# Side-chain substitutions in a minibinder for a RelE/ParE family toxin

The target was a type II toxin-antitoxin system RelE/ParE family toxin from Streptomycetaceae: MHVFLSDAAEEALAALRPDELDVVEKLVGRLAAHPRLGIPVPGGAVPGVDDYTAPSAPSAGGKRRVSLVYRVNDGAGAVFVTWIVAGP

The starting design was a 92-residue minibinder: MSEETKEKVEKMSLEEQIKVVRELLDIFDEVEDALLKGKPSPNAEKFAEYSDLIFYMRSVYLGDPYKFGISIRRFRRKTKKLLKKLEEELAQ

Folding the sequences together gives this model.
Amino acid sequence: MHVFLSDAAEEALAALRPDELDVVEKLVGRLAAHPRLGIPVPGGAVPGVDDYTAPSAPSAGGKRRVSLVYRVNDGAGAVFVTWIVAGP
Amino acid sequence: MSEETKEKVEKMSLEEQIKVVRELLDIFDEVEDALLKGKPSPNAEKFAEYSDLIFYMRSVYLGDPYKFGISIRRFRRKTKKLLKKLEEELAQ
Repeated sequence: MHVFLSDAAEEALAALRPDELDVVEKLVGRLAAHPRLGIPVPGGAVPGVDDYTAPSAPSAGGKRRVSLVYRVNDGAGAVFVTWIVAGP
Repeated sequence: MSEETKEKVEKMSLEEQIKVVRELLDIFDEVEDALLKGKPSPNAEKFAEYSDLIFYMRSVYLGDPYKFGISIRRFRRKTKKLLKKLEEELAQ
């Protein structure tokens, strides 16, 4: 399955430290193979399109954890990362 | 890349490859909006099939390695570059 990023997600990636980016890139690769590894978000808006969140591993610096907010669209063969959130 | 995708592209003429790329670009706005809003798309299956072919064609004609996590905007831009490259190949 192909993993695409929204404009907002791409901007968030550009703001990450290199160690944070490394763990996010590894998580993105895992999503391509296992699209539903994340935690389902209740109240998904549309049947057949499911929303998920997936936390990264702690970065090497350990200061922030990065989470991906994403959708799986089986019909389009695509995972779409809508947001990337960094926080304590 | 799957061996199935490679075999499909290798059986296609340049004209057929150009048609695939043009058709994906034609549906791109609708599919992008559907992905962003989490809604169904009548073009979802075509997007899935054609994106597989286009990632392979990019590796062949542009030398672009496949990467996970490409921006949807950059995928569109690279697909347009692929079209120009294929049109150049056909014109030879």

The site centered on the target's first strand, H2 through L5, and nearby F80. Around them lay acidic D7 and E10, a helical patch at V28, G29 and A32, a loop carrying V46 and P47, and the stretch from R71 to A76. Every structure and binding outcome here was computed, not measured.

Each round changed the parent, meaning the best design up to that point. Below, target residues are always identified as such, and all others belong to the binder.

Round 1. L35→F was paired with E89→K. L35, in helix 2, rested against target N73 and F80, while E89, in helix 4, had no lasting contact with the target. The variant was predicted to bind far less strongly than the parent and was dropped. F35 kept both contacts and added target A76, and K89 stayed out of the interface. The ring may have been too bulky for a space that suited leucine, though the charge reversal could also have contributed.

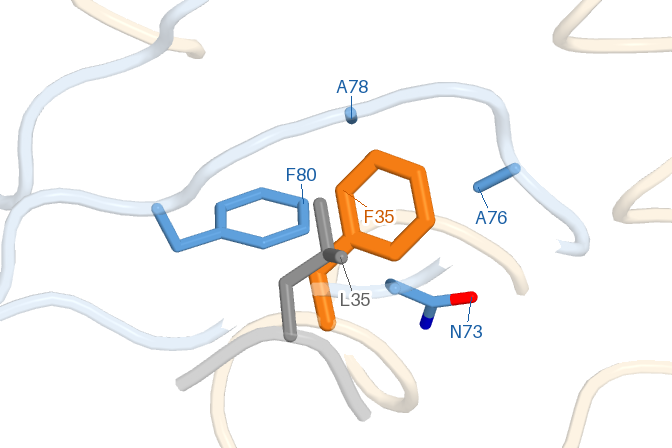
L35→F beside target N73, A76, A78 and F80, with the old side chain in gray, the new one in orange and target residues in blue. The close-ups each come from a single predicted structure, whose polar contacts are dashed; the text follows the consensus of the predictions, so the two can differ.

Round 2. F68→P changed a residue in the loop before helix 4 that lay across target V28, G29 and A32. The substitution likely made a tighter binder, and this variant became the parent. P68 still touched target G29 and A32 but gave up V28. Proline restricts the backbone, so it may have steadied the neighboring residues that hydrogen-bonded to the target's first strand.

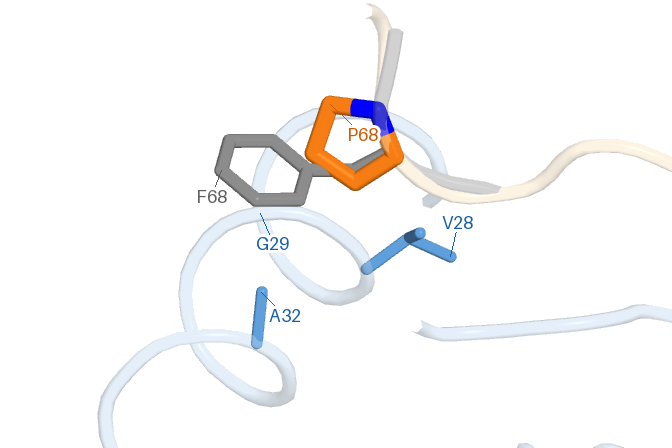
F68→P with target V28, G29 and A32.

Round 3. G38→S came with F55→W. Loop residue G38 only grazed target V46, V49 and R71, while F55, in helix 3, leaned on target H2 and F4. This variant was modelled as binding far less tightly than the parent and was set aside. S38 hydrogen-bonded to target R71, and R74 gained a salt bridge to target E10. W55 hydrogen-bonded to target H2 but lost target F4. The new polar contacts may not have made up for losing either that aromatic contact or glycine's flexibility.

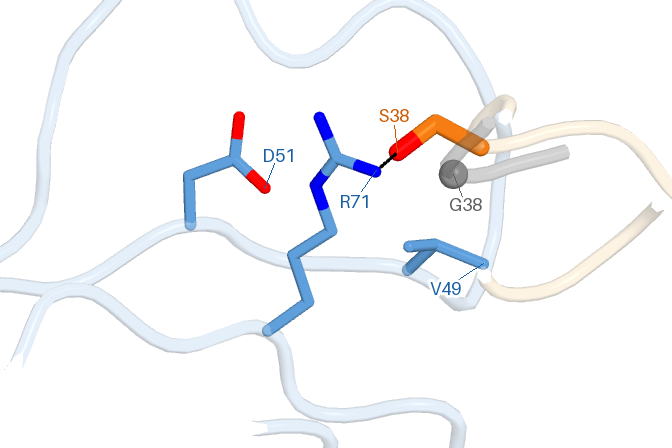
G38→S with target V49, D51 and R71.

Round 4. L36→K altered a helix 2 residue that touched target F80 and made a backbone hydrogen bond to target R71. The predicted effect was inconsequential, so the parent stayed. K36 preserved both interactions, probably because the backbone bond needed no particular side chain and lysine's long hydrocarbon stem could stand in for leucine.

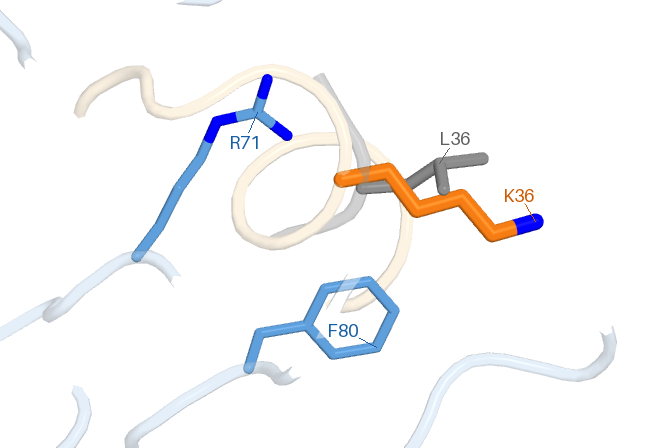
L36→K with target R71 and F80.

Round 5. G69→A and S71→V both fell in the loop before helix 4. G69 shared a backbone hydrogen bond with target V3, and S71 touched and hydrogen-bonded to target E10. With both included, the binder was expected to track the parent closely, and neither was kept. A69 and V71 touched the same partners without the hydrogen bonds. P68 also lost target A32, and R73 lost its salt bridge to target E10. These interactions were apparently dispensable, or else offset by the new nonpolar contact.

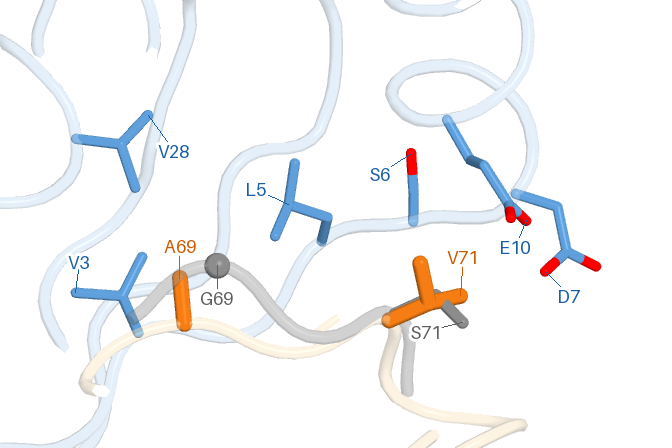
G69→A and S71→V with target V3, L5, S6, D7, E10 and V28.

Round 6. A44→R and F47→V changed helix 3, where A44 sat against target G75 and A76 and F47 met target F4. Predicted binding was weaker than the parent's, and the pair was discarded. R44 kept alanine's partners, but V47 lost target F4 and only brushed target A76. The surrounding contacts shifted too: F55 left target F4, A48 left target A76, and L35 traded target N73 for target F4, while K39 and S41 gained backbone hydrogen bonds. Removing the ring at 47 plausibly unsettled the hydrophobic cluster, although its effect could not be separated from the arginine's.

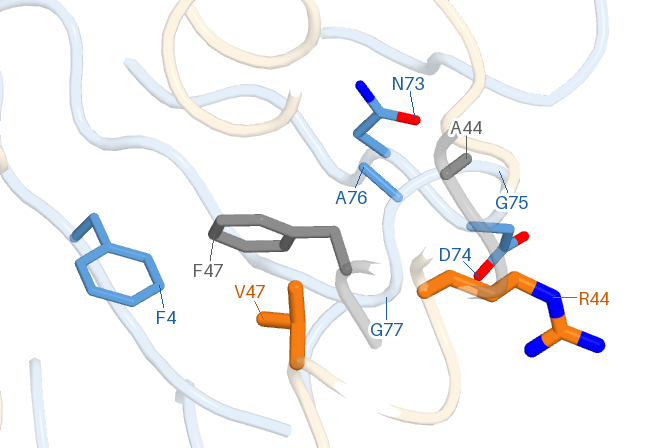
A44→R and F47→V with target F4 and N73 through G77.

Round 7. K67→N replaced a loop lysine that had only marginal contact with target E25. The result was likely neither a tighter nor a looser binder, and the parent was retained. N67 made no consistent target contact, and the salt bridge to target E10 passed from R73 to R74. The lysine seemed to have contributed little, despite the opposite charge nearby.

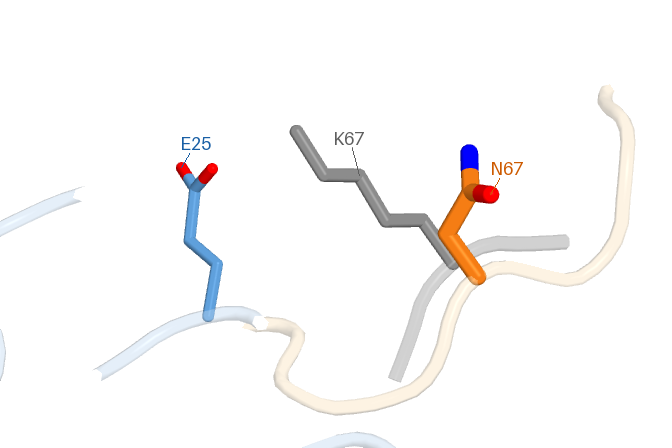
K67→N with target E25.

Round 8. P68→D exchanged the loop proline that touched target G29 and A32. The variant was computed to bind about as tightly as the parent, so proline remained. D68 contacted target H2, V3 and A32, hydrogen-bonding to the histidine and to the valine's backbone. I70 lost its own backbone bond to target V3, while S71 reached target L5 and R74 paired with target E10. Aspartate may have secured the loop through hydrogen bonds about as well as proline did through rigidity.

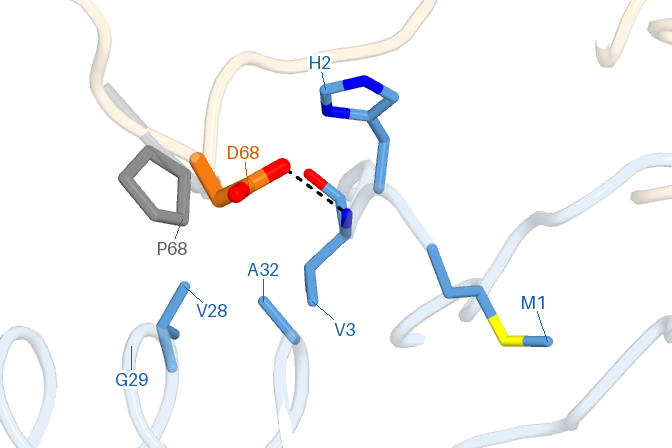
P68→D with target M1, H2, V3, V28, G29 and A32.

Round 9. K37→Y changed a helix 2 residue that only skimmed target R71. The computed verdict was neutral, and the substitution was not carried forward. Y37 made the same glancing contact, suggesting that a large ring had little to engage from this position.

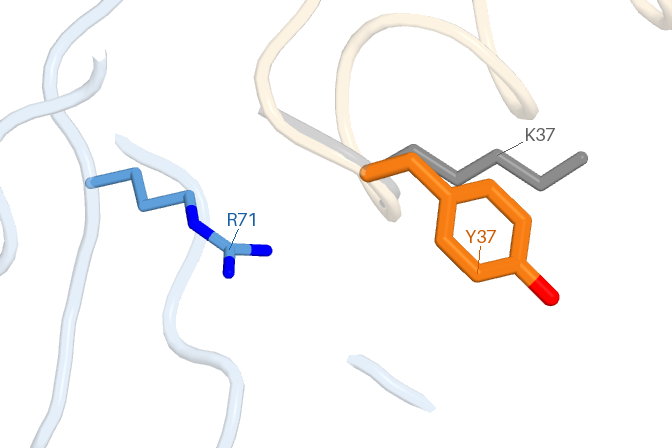
K37→Y with target R71.

Round 10. F47→W was combined with I72→L. F47, in helix 3, touched target F4. I72, in helix 4, touched target F4 and F80 and shared a backbone hydrogen bond with target L5. With the pair included, the design was predicted to outbind the parent, and it took over that role. W47 reached target A76 as well as F4, and L72 kept all of isoleucine's interactions. S71 also gained contact with target L5, and R74 a salt bridge to target E10. The larger ring and the differently branched side chain may have fitted more snugly around target F4, but neither was tried alone.

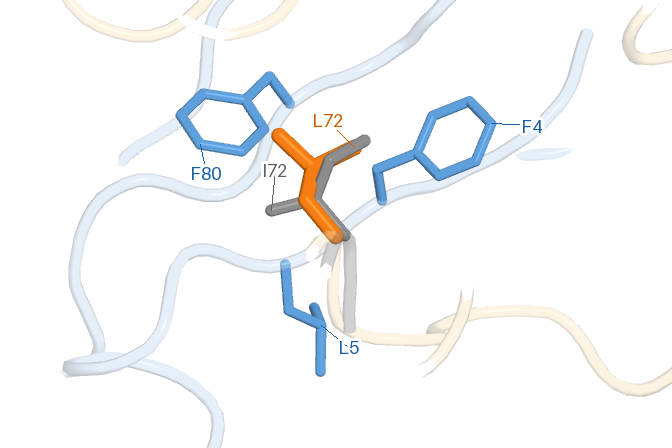
I72→L with target F4, L5 and F80.

Round 11. P40→N accompanied E45→M. P40, in the loop after helix 2, rested on target V46, and E45, in helix 3, scarcely reached target G75. The variant was predicted to bind more strongly than the parent, and both substitutions were carried forward. N40 exchanged proline's contact for a hydrogen bond to the backbone of target P47, while M45 remained peripheral. The amide's new bond was a plausible explanation, though replacing the charge at 45 might also have helped.

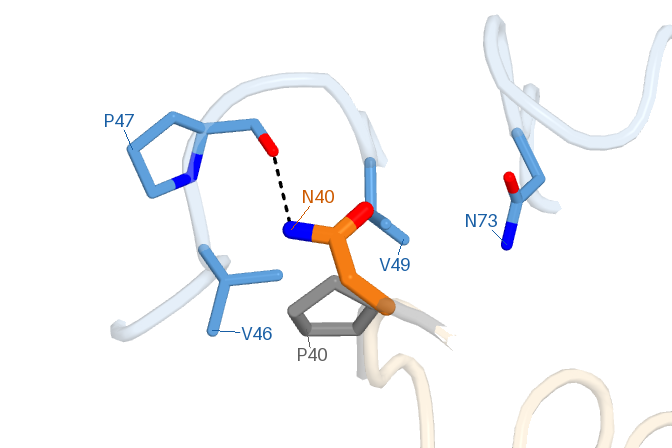
P40→N with target V46, P47, V49 and N73.

Round 12. G38→E and I70→Y altered separate loops. G38 lay lightly against target V46, V49 and R71, while I70 touched target F4 and made backbone hydrogen bonds with target V3 and L5. Together they likely made a far looser binder, and the parent stood. E38 pressed against target V49 and R71, bringing its negative charge close to that of target D51. Y70 kept the backbone bonds but lost target F4. Elsewhere, S71 lost target L5 and L35 gained a backbone bond to target R71. Charge repulsion, crowding at 38 and the lost hydrophobic contact were all possible causes.

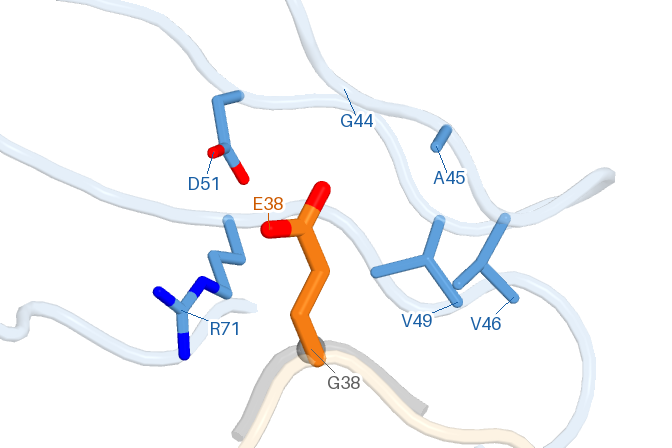
G38→E with target G44, A45, V46, V49, D51 and R71.

Round 13. L36→E was tried with D52→S. L36 touched target F80 and bonded through its backbone to target R71, and D52, in helix 3, hydrogen-bonded to target H2. Modelled binding was about as tight as the parent's, and the pair was not adopted. All of those interactions survived. Like lysine earlier, glutamate probably offered enough of a hydrocarbon stem at 36, and serine's hydroxyl appeared to be an adequate partner for the histidine.

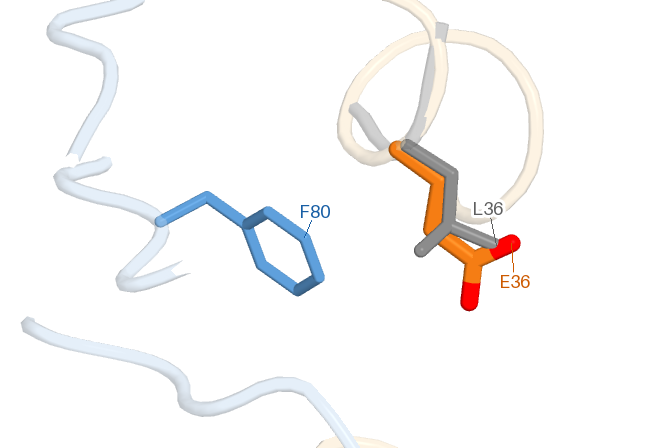
L36→E with target F80.

Round 14. L72→H replaced the helix 4 leucine that lay against target F4 and F80 and bonded to the backbone of target L5. The predicted effect was detrimental, so leucine stayed. H72 had the same contacts, which therefore did not explain the result. One possibility was the cost of burying a polar imidazole against two hydrophobic rings.

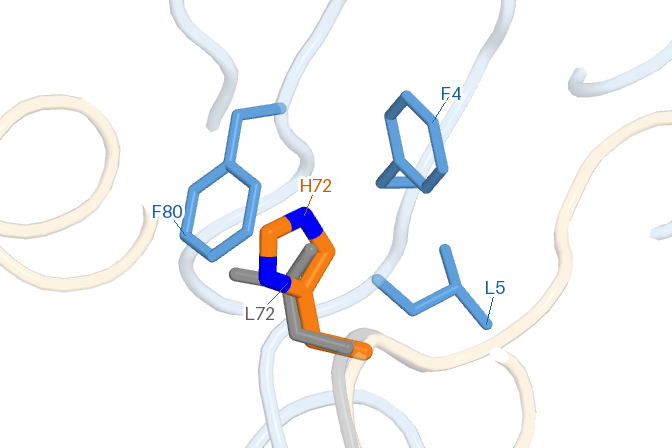
L72→H with target F4, L5 and F80.

Round 15. N40→P was paired with F55→L. N40 hydrogen-bonded to the backbone of target P47, and F55 touched target H2 and F4. Carrying both, the binder was expected to underperform the parent, which was kept. P40 returned to target V46 without the hydrogen bond, and L55 reached only target H2. Either loss could have mattered, since proline has no hydrogen bond donor and leucine offers less surface than phenylalanine.

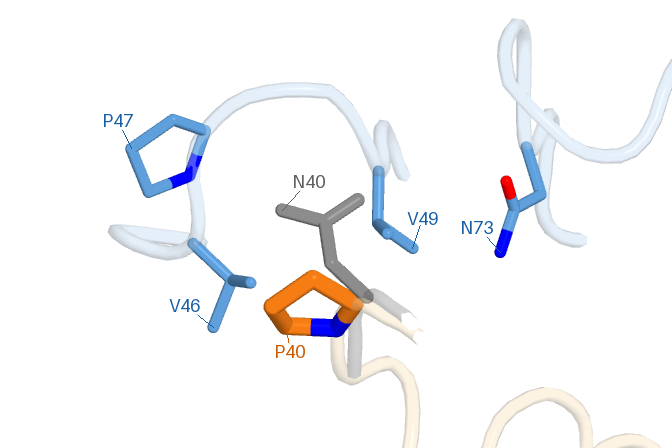
N40→P with target V46, P47, V49 and N73.

Round 16. S71→K changed the loop serine that touched target L5 and E10 and hydrogen-bonded to the latter. The variant was computed to bind less strongly than the parent and was dropped. K71 lay against target D7 and E10 without forming a salt bridge, and it lost both the hydrogen bond and target L5. P68 also shifted from target V3 to V28. Valine had given up the same hydrogen bond at no apparent cost in round 5, albeit alongside G69→A in an earlier parent, so the trouble may have been lysine's length disturbing the loop.

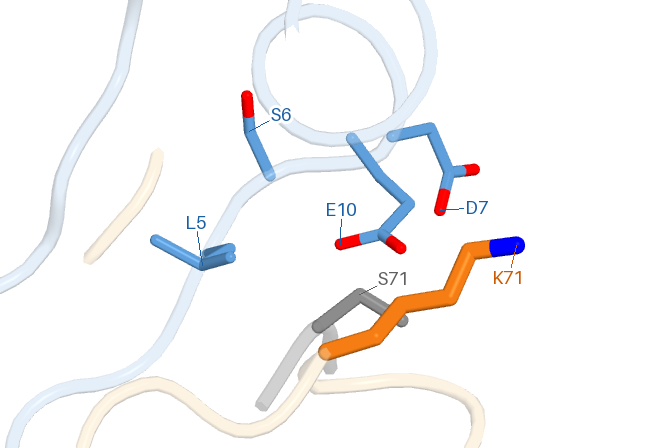
S71→K with target L5, S6, D7 and E10.

Round 17. F55→Q came with I70→V. Both original residues touched target F4, with F55 also meeting target H2 and I70 making backbone bonds to target V3 and L5. This variant was predicted to bind less tightly than the parent and was not kept. Q55 touched only target H2, while V70 held on to target F4 and L5 but lost the bond to target V3. That bond had also vanished in round 8 without a net penalty, which pointed tentatively to the missing ring at 55.

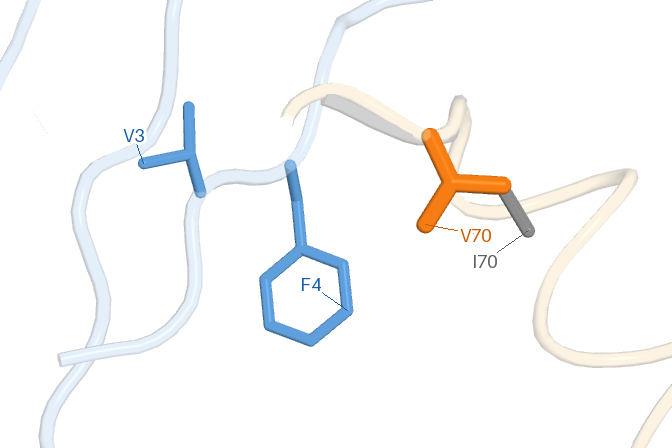
I70→V with target V3 and F4.

The best design overall came from round 11 and carried P40→N, E45→M, F47→W, F68→P and I72→L. Its predicted binding was far better than the starting design's, and its interface was modelled with confidence.

Its sequence was: MSEETKEKVEKMSLEEQIKVVRELLDIFDEVEDALLKGKNSPNAMKWAEYSDLIFYMRSVYLGDPYKPGISLRRFRRKTKKLLKKLEEELAQ

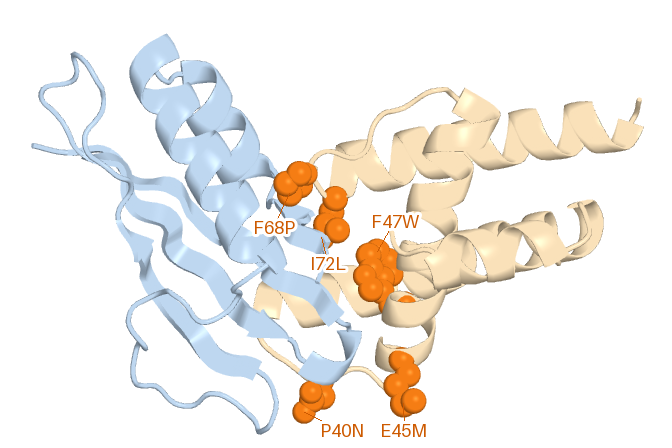
The whole final complex, with the target in pale blue, the binder in pale orange and side chains that differ from the start as orange spheres.

For this target, the predictions chiefly favored a close-fitting hydrophobic cluster around target F4 and F80. W47, F55, I70, L72 and F75 surrounded the first ring, while L35, L36 and L72 covered the second. Phenylalanine was the safest choice at 55: tryptophan, leucine and glutamine each lost target F4 and each appeared in a poorer variant, though always beside another substitution.

The favored design also paired the backbone of G69, I70 and L72 with target V3 and L5. Along that stretch, the predictions preferred proline to phenylalanine at 68, with aspartate comparable to proline, and a small residue at 71. In the loop after helix 2, they favored glycine at 38 and a hydrogen-bonding asparagine at 40, the latter introduced together with M45. Positions 36, 37, 52 and 67 tolerated the replacements tried.

The predictions argued against histidine at 72 and against lysine at 71, despite the acidic target residues nearby. Less certainly, because the evidence came from paired substitutions, they also argued against an aromatic ring at 35 or 70, a side chain at 38, a small residue at 47, and changes that thinned the cover over target F4.